# A nanobody against a putative mechanosensitive channel from Sphingomonadaceae

The binder covered a patch formed by one face of a helix, the loop that follows it and an adjoining stretch of β-strand. The target was a putative small-conductance mechanosensitive channel from Sphingomonadaceae, possibly a single domain of it, and the binder was a 112-residue nanobody. All structures, and the effect of every substitution, were inferred from computational prediction rather than measured.

Target sequence: MLGTVFLYVDPTADVARIRAKLVEVTTANARWDKRVVLLQVTDHRADALELRCLLSARNAGVAFDLRCDVREAMLDFLRTEMPEALVRGRQRIETAEGAAMVPFTRPSDAAG

Starting nanobody: EVQLVESGGGLVQAGGSLRLSCVASGIGASIDNMAWYRQPPGNERDWVATIVYDVTGYADSVKGRFTVSRDNAKNTLYLQMNSLEPEDTATYYCWDMLQQIWGQGTLVTVSS

Predicted starting complex, target first:
Amino acid sequence: MLGTVFLYVDPTADVARIRAKLVEVTTANARWDKRVVLLQVTDHRADALELRCLLSARNAGVAFDLRCDVREAMLDFLRTEMPEALVRGRQRIETAEGAAMVPFTRPSDAAG
Amino acid sequence: EVQLVESGGGLVQAGGSLRLSCVASGIGASIDNMAWYRQPPGNERDWVATIVYDVTGYADSVKGRFTVSRDNAKNTLYLQMNSLEPEDTATYYCWDMLQQIWGQGTLVTVSS
């Protein structure tokens, strides 16, 4: 039984390191039936890479539990060891004097 | 069509070493997502080792004794087997995880 786990990471993330962790956590999990473990970049969104983890287990119930275990381990890894891989909003802000930000003010608030 | 051909099997004494090869051929042949399995006489195929790009994983029974590697220029996957034991006796197969194809196998017999 093949199961899929999707991870969404920053486009600059080190995919090779994430792949290494996937293999580590999956091969250590007794629910893995030892047939398939791999990770592919399957899409590039505006602010994220889509990583597809493909895993195998002996049946659907075991596959569901394996996917949950692996998902949690991978998210914990990303949060604690690769926080730079977490999907983030980015803005490039350019100001005339380098540090200044243009304040946002609604027209109705300007009277004060 | 991709084909996988294993070689390097034979008879070896306990404590000895062998290196198995698996050559991938055909249009689209790749050795990026591969594994080694073995089938002991009268038993089912068991996982031995996985290699996904540069990431490796091993069954507990072979850790420290077996090493998987590859030569991309030759489209060849290797399994270096050291400190062989009689329980390592099996037909060894390479497995392409993406194409889901097996090689024909190569027999390894370890005598005491």

Residues were numbered sequentially along each chain, not by an antibody scheme. Initially, the binder's CDR2 loop lay against the target's helix at Arg19, Ala20 and Val23, while CDR3 covered strand residues Val36 to Leu38. Binder Tyr37 and Trp95 hydrogen-bonded to the backbone of the target's Lys34–Arg35 loop, and framework Trp47 rested on target Thr27, Trp32 and Lys34. Each step was built on, and compared with, the current lead, which changed only when a variant improved on it.

## Between the helix and the strand

Step 1, Val52Tyr in CDR2, was predicted to be deleterious. The valine had bridged target Arg19 on the helix and Leu38 on the strand, whereas the variant could not be placed with confidence. The aromatic ring may have been too large for this space.

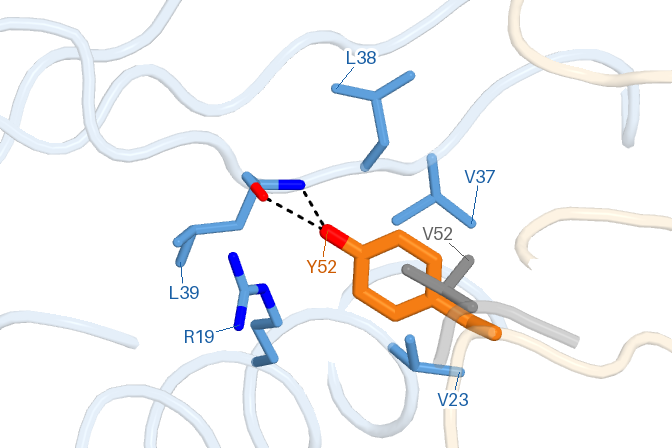
Val52Tyr near target Arg19, Val23 and Leu38, with the old side chain gray, the new one orange and target residues blue. These views use one predicted model apiece and draw its polar contacts as dashes; the text follows the consensus of the predictions, so the two can differ.

In step 2, Tyr53Asp/Met97Ile weakened predicted binding. Tyr53 in CDR2 had lain against target Arg19, and Met97 in CDR3 against Val36 and Val37. No reliable binding mode emerged, and the loss of the ring could not be separated from the switch to a shorter, β-branched side chain.

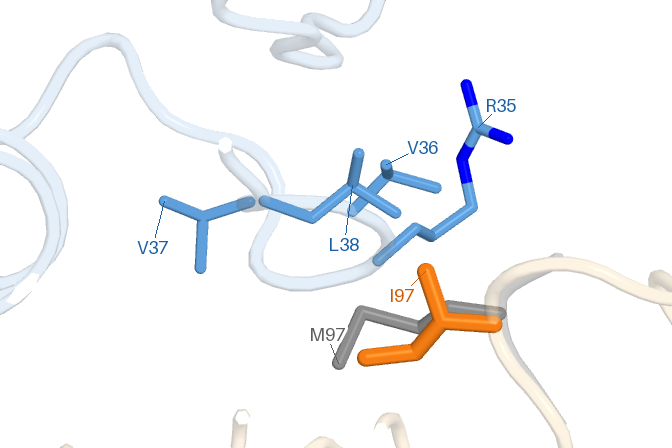
Met97Ile laid onto the earlier design's pose, beside target Arg35 to Leu38.

Val52Lys, in step 3, was also predicted to be deleterious, again without a dependable model of the complex. Replacing a compact hydrophobe with a long cation beside target Arg19 and Leu38 could have caused both crowding and charge repulsion.

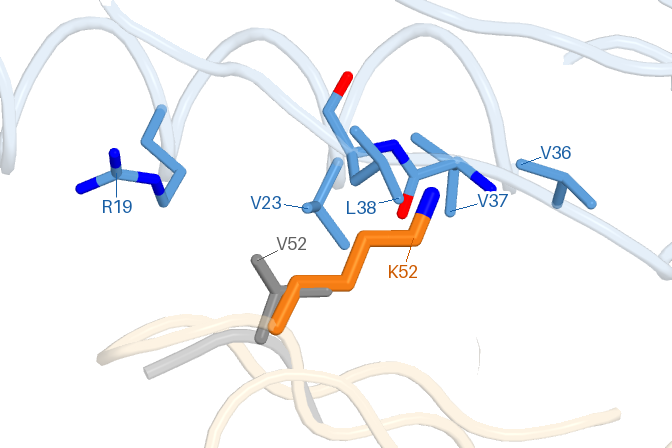
Val52Lys laid onto the earlier design's pose, near target Arg19, Val23 and Leu38.

Step 4, Leu98Lys in CDR3, was predicted to be neutral, so leucine stayed. It had packed against target Leu38, while lysine only grazed Leu38 and Gln40. The tolerance for charge suggested a peripheral position, open to solvent.

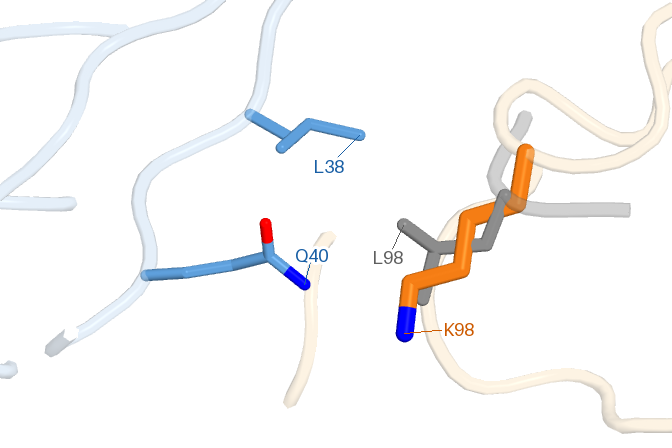
Leu98Lys beside target Leu38 and Gln40.

With Asn33Asp in CDR1, step 5, predicted binding was weaker. The asparagine had made only slight contact with target Leu38, and the variant's placement was uncertain. As the two side chains are similar in shape, a charge next to the hydrophobic strand was a plausible cause.

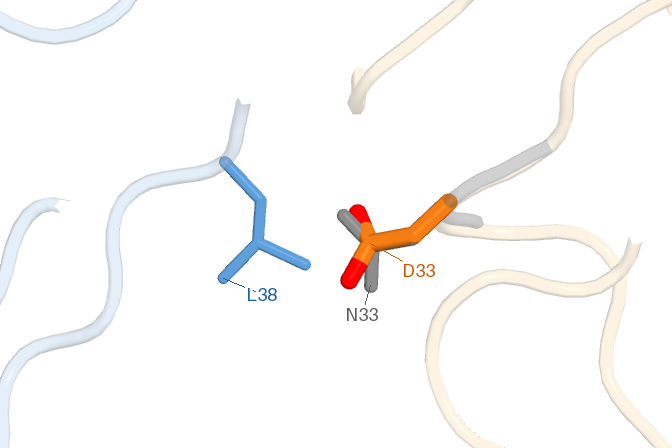
Asn33Asp laid onto the earlier design's pose, beside target Leu38.

## The helix face and the CDR3 flank

Step 6, Val55Ala in CDR2, was predicted to be beneficial and gave a new lead. Alanine touched the same target residues as valine: Arg19, Ala20 and Val23. The contacts therefore did not explain the gain, although a smaller side chain may have sat more easily against the helix.

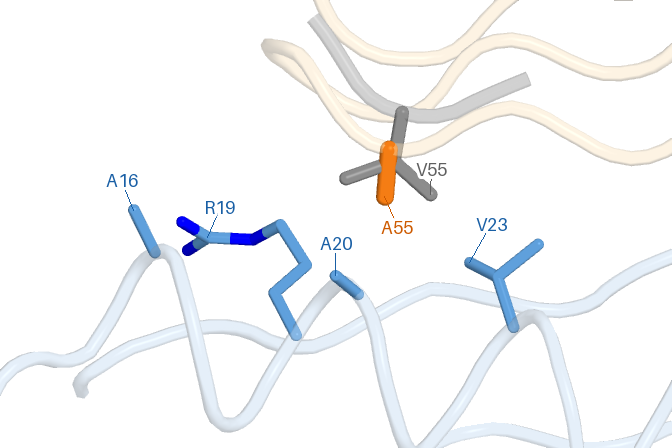
Val55Ala facing target Ala16, Arg19, Ala20 and Val23.

In step 7, Asp32Asn/Gln100Arg made predicted binding much stronger, and both substitutions were carried forward. Binder position 32, in CDR1, had no consistent target contact before or after. In CDR3, Gln100 had merely brushed target Leu2 and Val36, whereas arginine packed against both, presumably using the aliphatic part of its long side chain. Binder Met97 also gained contact with target Arg35. This step alone could not divide the credit.

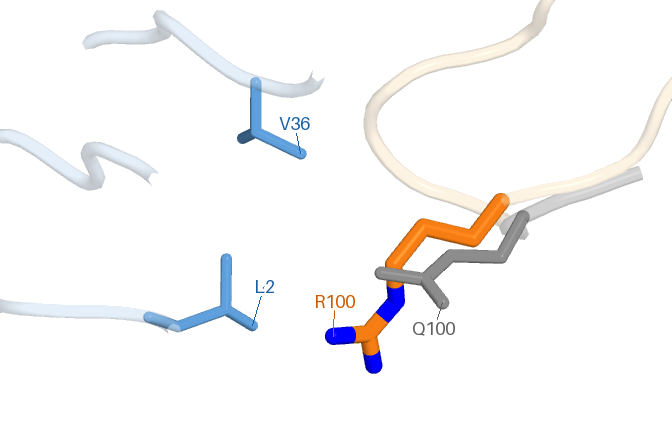
Gln100Arg beside target Leu2 and Val36.

Thr56Tyr/Gly57Asn in CDR2, step 8, was predicted to be deleterious. Both original residues had lightly touched target Val23, and the glycine also Thr27. Asn57 packed against Thr27 and hydrogen-bonded to it, but Tyr56 found no stable partner, and binder Val52 lost target Leu38. The new hydrogen bond did not secure an improvement, and either substitution could have been responsible.

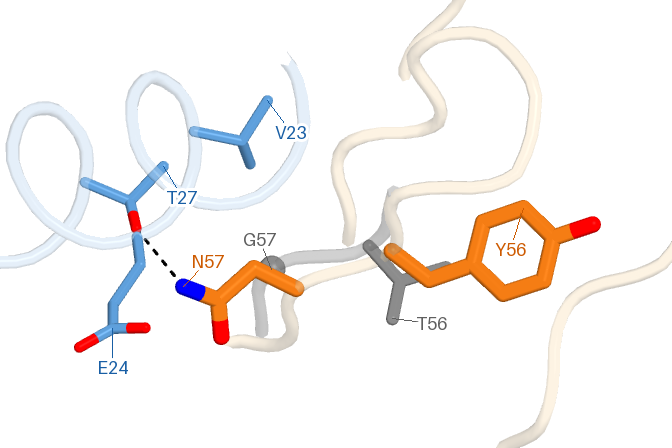
Thr56Tyr/Gly57Asn along target Val23, Glu24 and Thr27.

Step 9, the reversion Arg100Gln, weakened predicted binding. The nanobody adopted a different pose, in which position 100 left target Leu2 and Val36. Glutamine instead packed against Arg19 and Leu38 and hydrogen-bonded to Arg19 and the Leu39 backbone. Because binder Asn32 was retained, this showed that the arginine contributed to the gain in step 7, perhaps by favoring the lead's orientation.

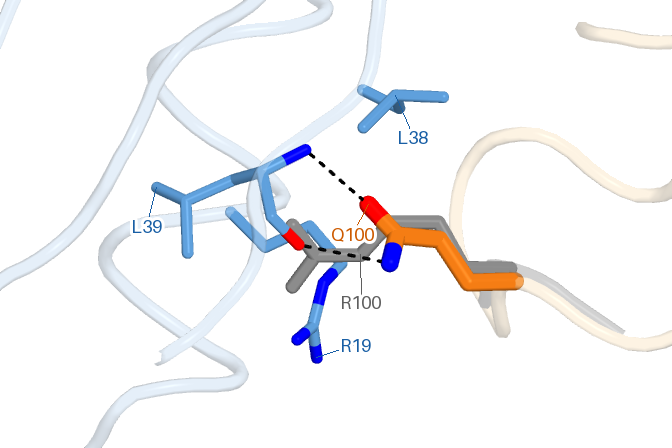
Arg100Gln near target Arg19, Leu38 and Leu39, with the old binder laid onto the new pose.

## CDR2 around target Arg19

Tyr53Asp alone, in step 10, was predicted to be strongly deleterious. Aspartate kept the tyrosine's contact with target Arg19 and added a salt bridge. However, binder Val52 and Leu98 both lost target Leu38, and Met97 lost Arg35. An exposed ion pair is often worth little in water, and here it apparently could not replace the broad face of the ring.

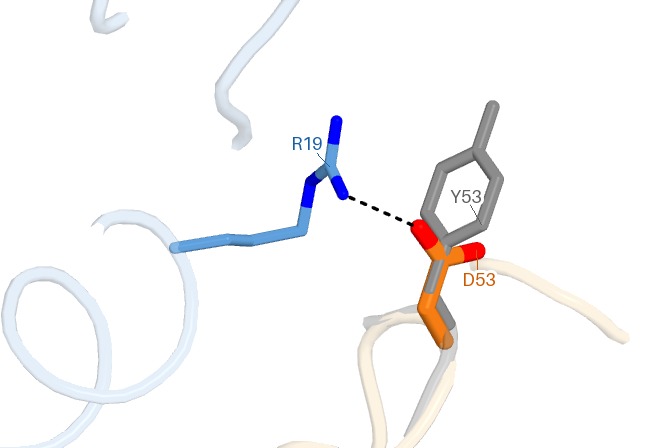
Tyr53Asp beside target Arg19.

In step 11, predicted binding was much weaker with Thr50Met/Tyr53Asp. Thr50 in CDR2 had only skimmed target Trp32 and Val37, while methionine packed against both and reached Val23. Asp53 again paired with Arg19, and binder Met97 exchanged target Arg35 for Leu38. The added hydrophobic contact failed to rescue Asp53, leaving the value of Met50 itself unknown.

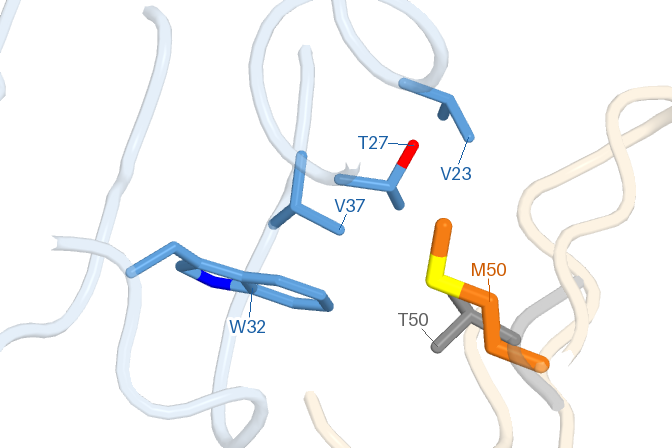
Thr50Met among target Val23, Thr27, Trp32 and Val37.

Step 12, Val52Phe/Tyr53Ser, was likewise predicted to be strongly deleterious. In the current lead, Val52 nestled among target Arg19, Val23 and Leu38, with Tyr53 against Arg19. The variant had no well-defined placement. Crowding at position 52 and removal of the ring at 53 were both possible causes.

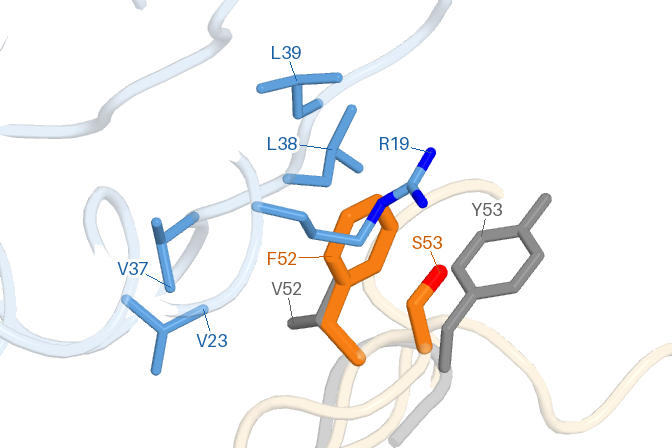
Val52Phe/Tyr53Ser laid onto the earlier design's pose, near target Arg19, Val23 and Leu38.

Val52Tyr, tested on the current lead in step 13, sharply reduced predicted binding. The valine's contacts with target Arg19, Val23 and Leu38 again gave way to an uncertain complex. The same direction of effect in two backgrounds supported a size limit at this position.

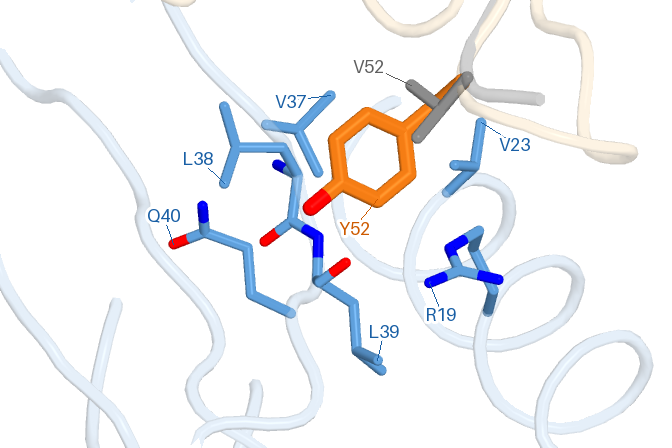
Val52Tyr laid onto the earlier design's pose, among target Arg19, Val23 and Val37 to Gln40.

Step 14, Val52Ile/Arg100Gln, was predicted to be deleterious. Isoleucine preserved the valine's contacts with target Arg19, Val23 and Leu38, and binder Ala55 regained a contact with Arg19. Gln100, however, lost target Leu2 and scarcely reached Val36. Since Arg100Gln had been unfavorable alone, it could account for the result, and isoleucine may have been tolerated.

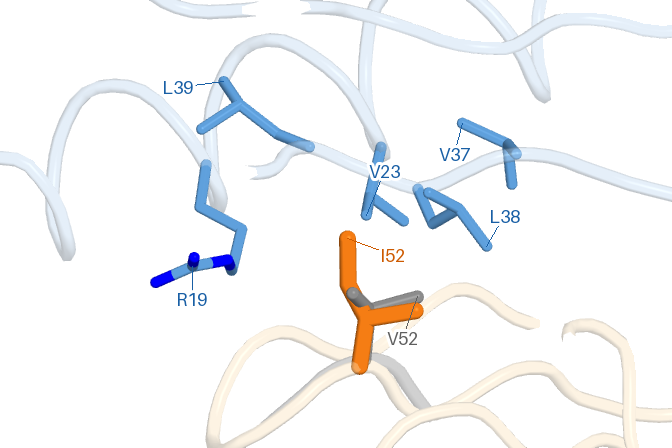
Val52Ile among target Arg19, Val23, Val37 and Leu38.

## Around target Leu38, Thr27 and Leu2

In step 15, Asn33Asp/Arg100Ser gave weaker predicted binding. Aspartate packed against target Leu38, as asparagine did in the current lead, and binder Ala55 picked up Arg19. Serine made no lasting contact where arginine had covered target Leu2 and Val36. Both the charge at 33 and the short side chain at 100 resembled earlier unfavorable changes, so neither could be singled out.

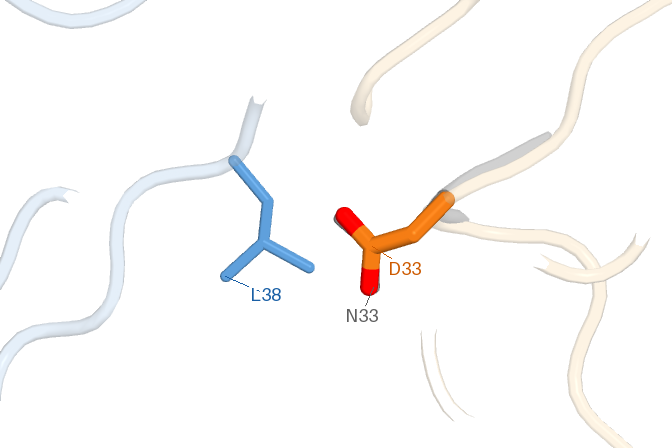
Asn33Asp beside target Leu38.

Step 16, Gly57Ala in CDR2, was predicted to be beneficial and became the current lead. Glycine had only just reached target Val23 and Thr27, while the added methyl group packed against Thr27. Binder Trp47 lost its own Thr27 contact, and Val52 lost Leu38. The methyl may have filled a small gap against the helix, or alanine may have restrained the backbone.

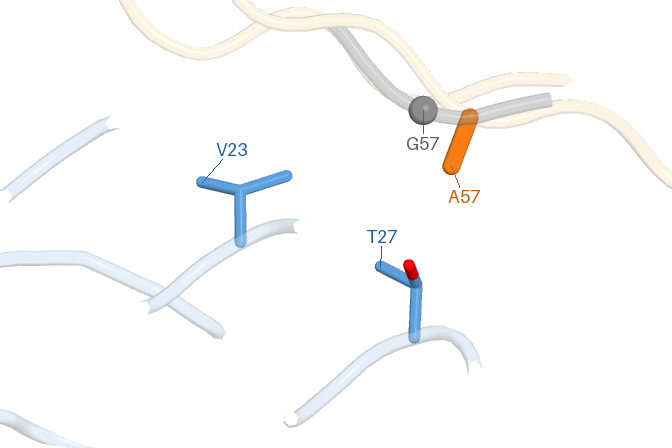
Gly57Ala facing target Val23 and Thr27.

Tyr53Gly/Met97Leu, in step 17, was predicted to be strongly deleterious, and no trustworthy pose was obtained. The pair removed the ring lying against target Arg19 and introduced branching into the side chain that spanned Arg35, Val36 and Val37. Losing Tyr53 might have been sufficient, so the effect of Leu97 remained unresolved.

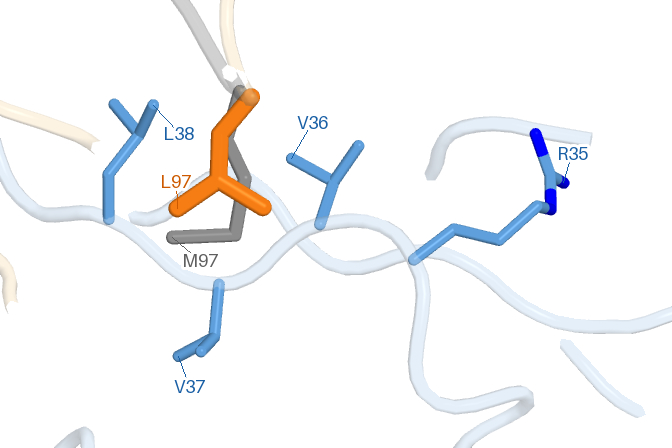
Met97Leu beside target Arg35 to Leu38.

With Asn33Gln, step 18, predicted binding declined. Both amides packed against target Leu38. Elsewhere, binder Ala55 lost target Ala20, while Arg100 recovered a contact with Val36. These shifts offered no clear explanation, but together with step 5 the result suggested that both length and charge mattered at position 33.

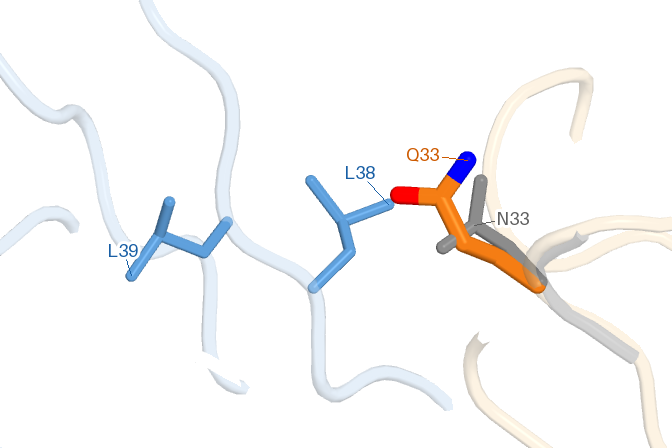
Asn33Gln beside target Leu38 and Leu39.

Step 19, Arg100Lys, was predicted to be neutral, and arginine was kept. Lysine packed against target Leu2, as arginine did in the current lead. A long, positively charged side chain thus appeared sufficient, without a specific need for the guanidinium group.

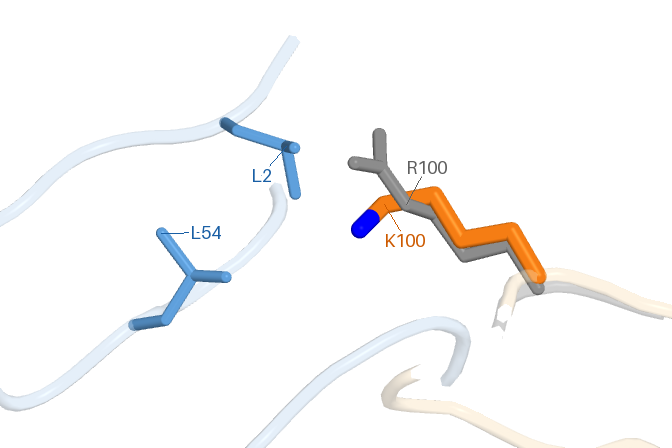
Arg100Lys near target Leu2 and Leu54.

## The interface as a whole

The best design was the lead from step 16, carrying Asp32Asn/Val55Ala/Gly57Ala/Gln100Arg. Its predicted binding was much stronger than that of the starting nanobody, and its interface was modelled with confidence.

Final nanobody: EVQLVESGGGLVQAGGSLRLSCVASGIGASINNMAWYRQPPGNERDWVATIVYDATAYADSVKGRFTVSRDNAKNTLYLQMNSLEPEDTATYYCWDMLQRIWGQGTLVTVSS

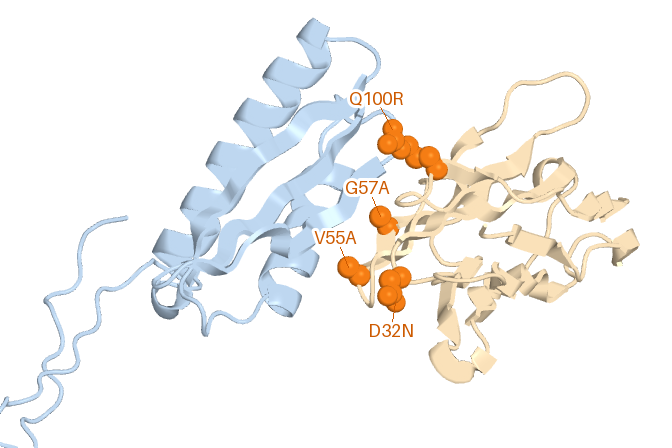
The final complex, with the target pale blue, the binder pale orange and side chains that differ from the start shown as orange spheres.

Along the target's helix, the predictions favored small nonpolar binder residues: Ala55 against Ala20 and Val23, Ala57 against Thr27, and Val52 against Arg19 and Val23. Beside target Arg19, they preferred Tyr53 to a charge-complementary aspartate. On the strands, they favored the short, neutral Asn33 against target Leu38, and arginine or lysine at binder position 100 against Leu2. Position 98 accepted either leucine or lysine.

Binder Met97 covered target Arg35 to Val37 and was never replaced alone. Binder Tyr37, Trp47 and Trp95 held the target's loop through packing and backbone hydrogen bonds, but were not varied. The contribution of binder Asn32 was not isolated.

The predictions argued against aromatic residues or lysine at binder position 52, removal of the ring at 53, aspartate or glutamine at 33, and shorter, uncharged side chains at 100. Overall, they favored a close fit to the helix and strands, and an added salt bridge or hydrogen bond was not enough where packing elsewhere was lost.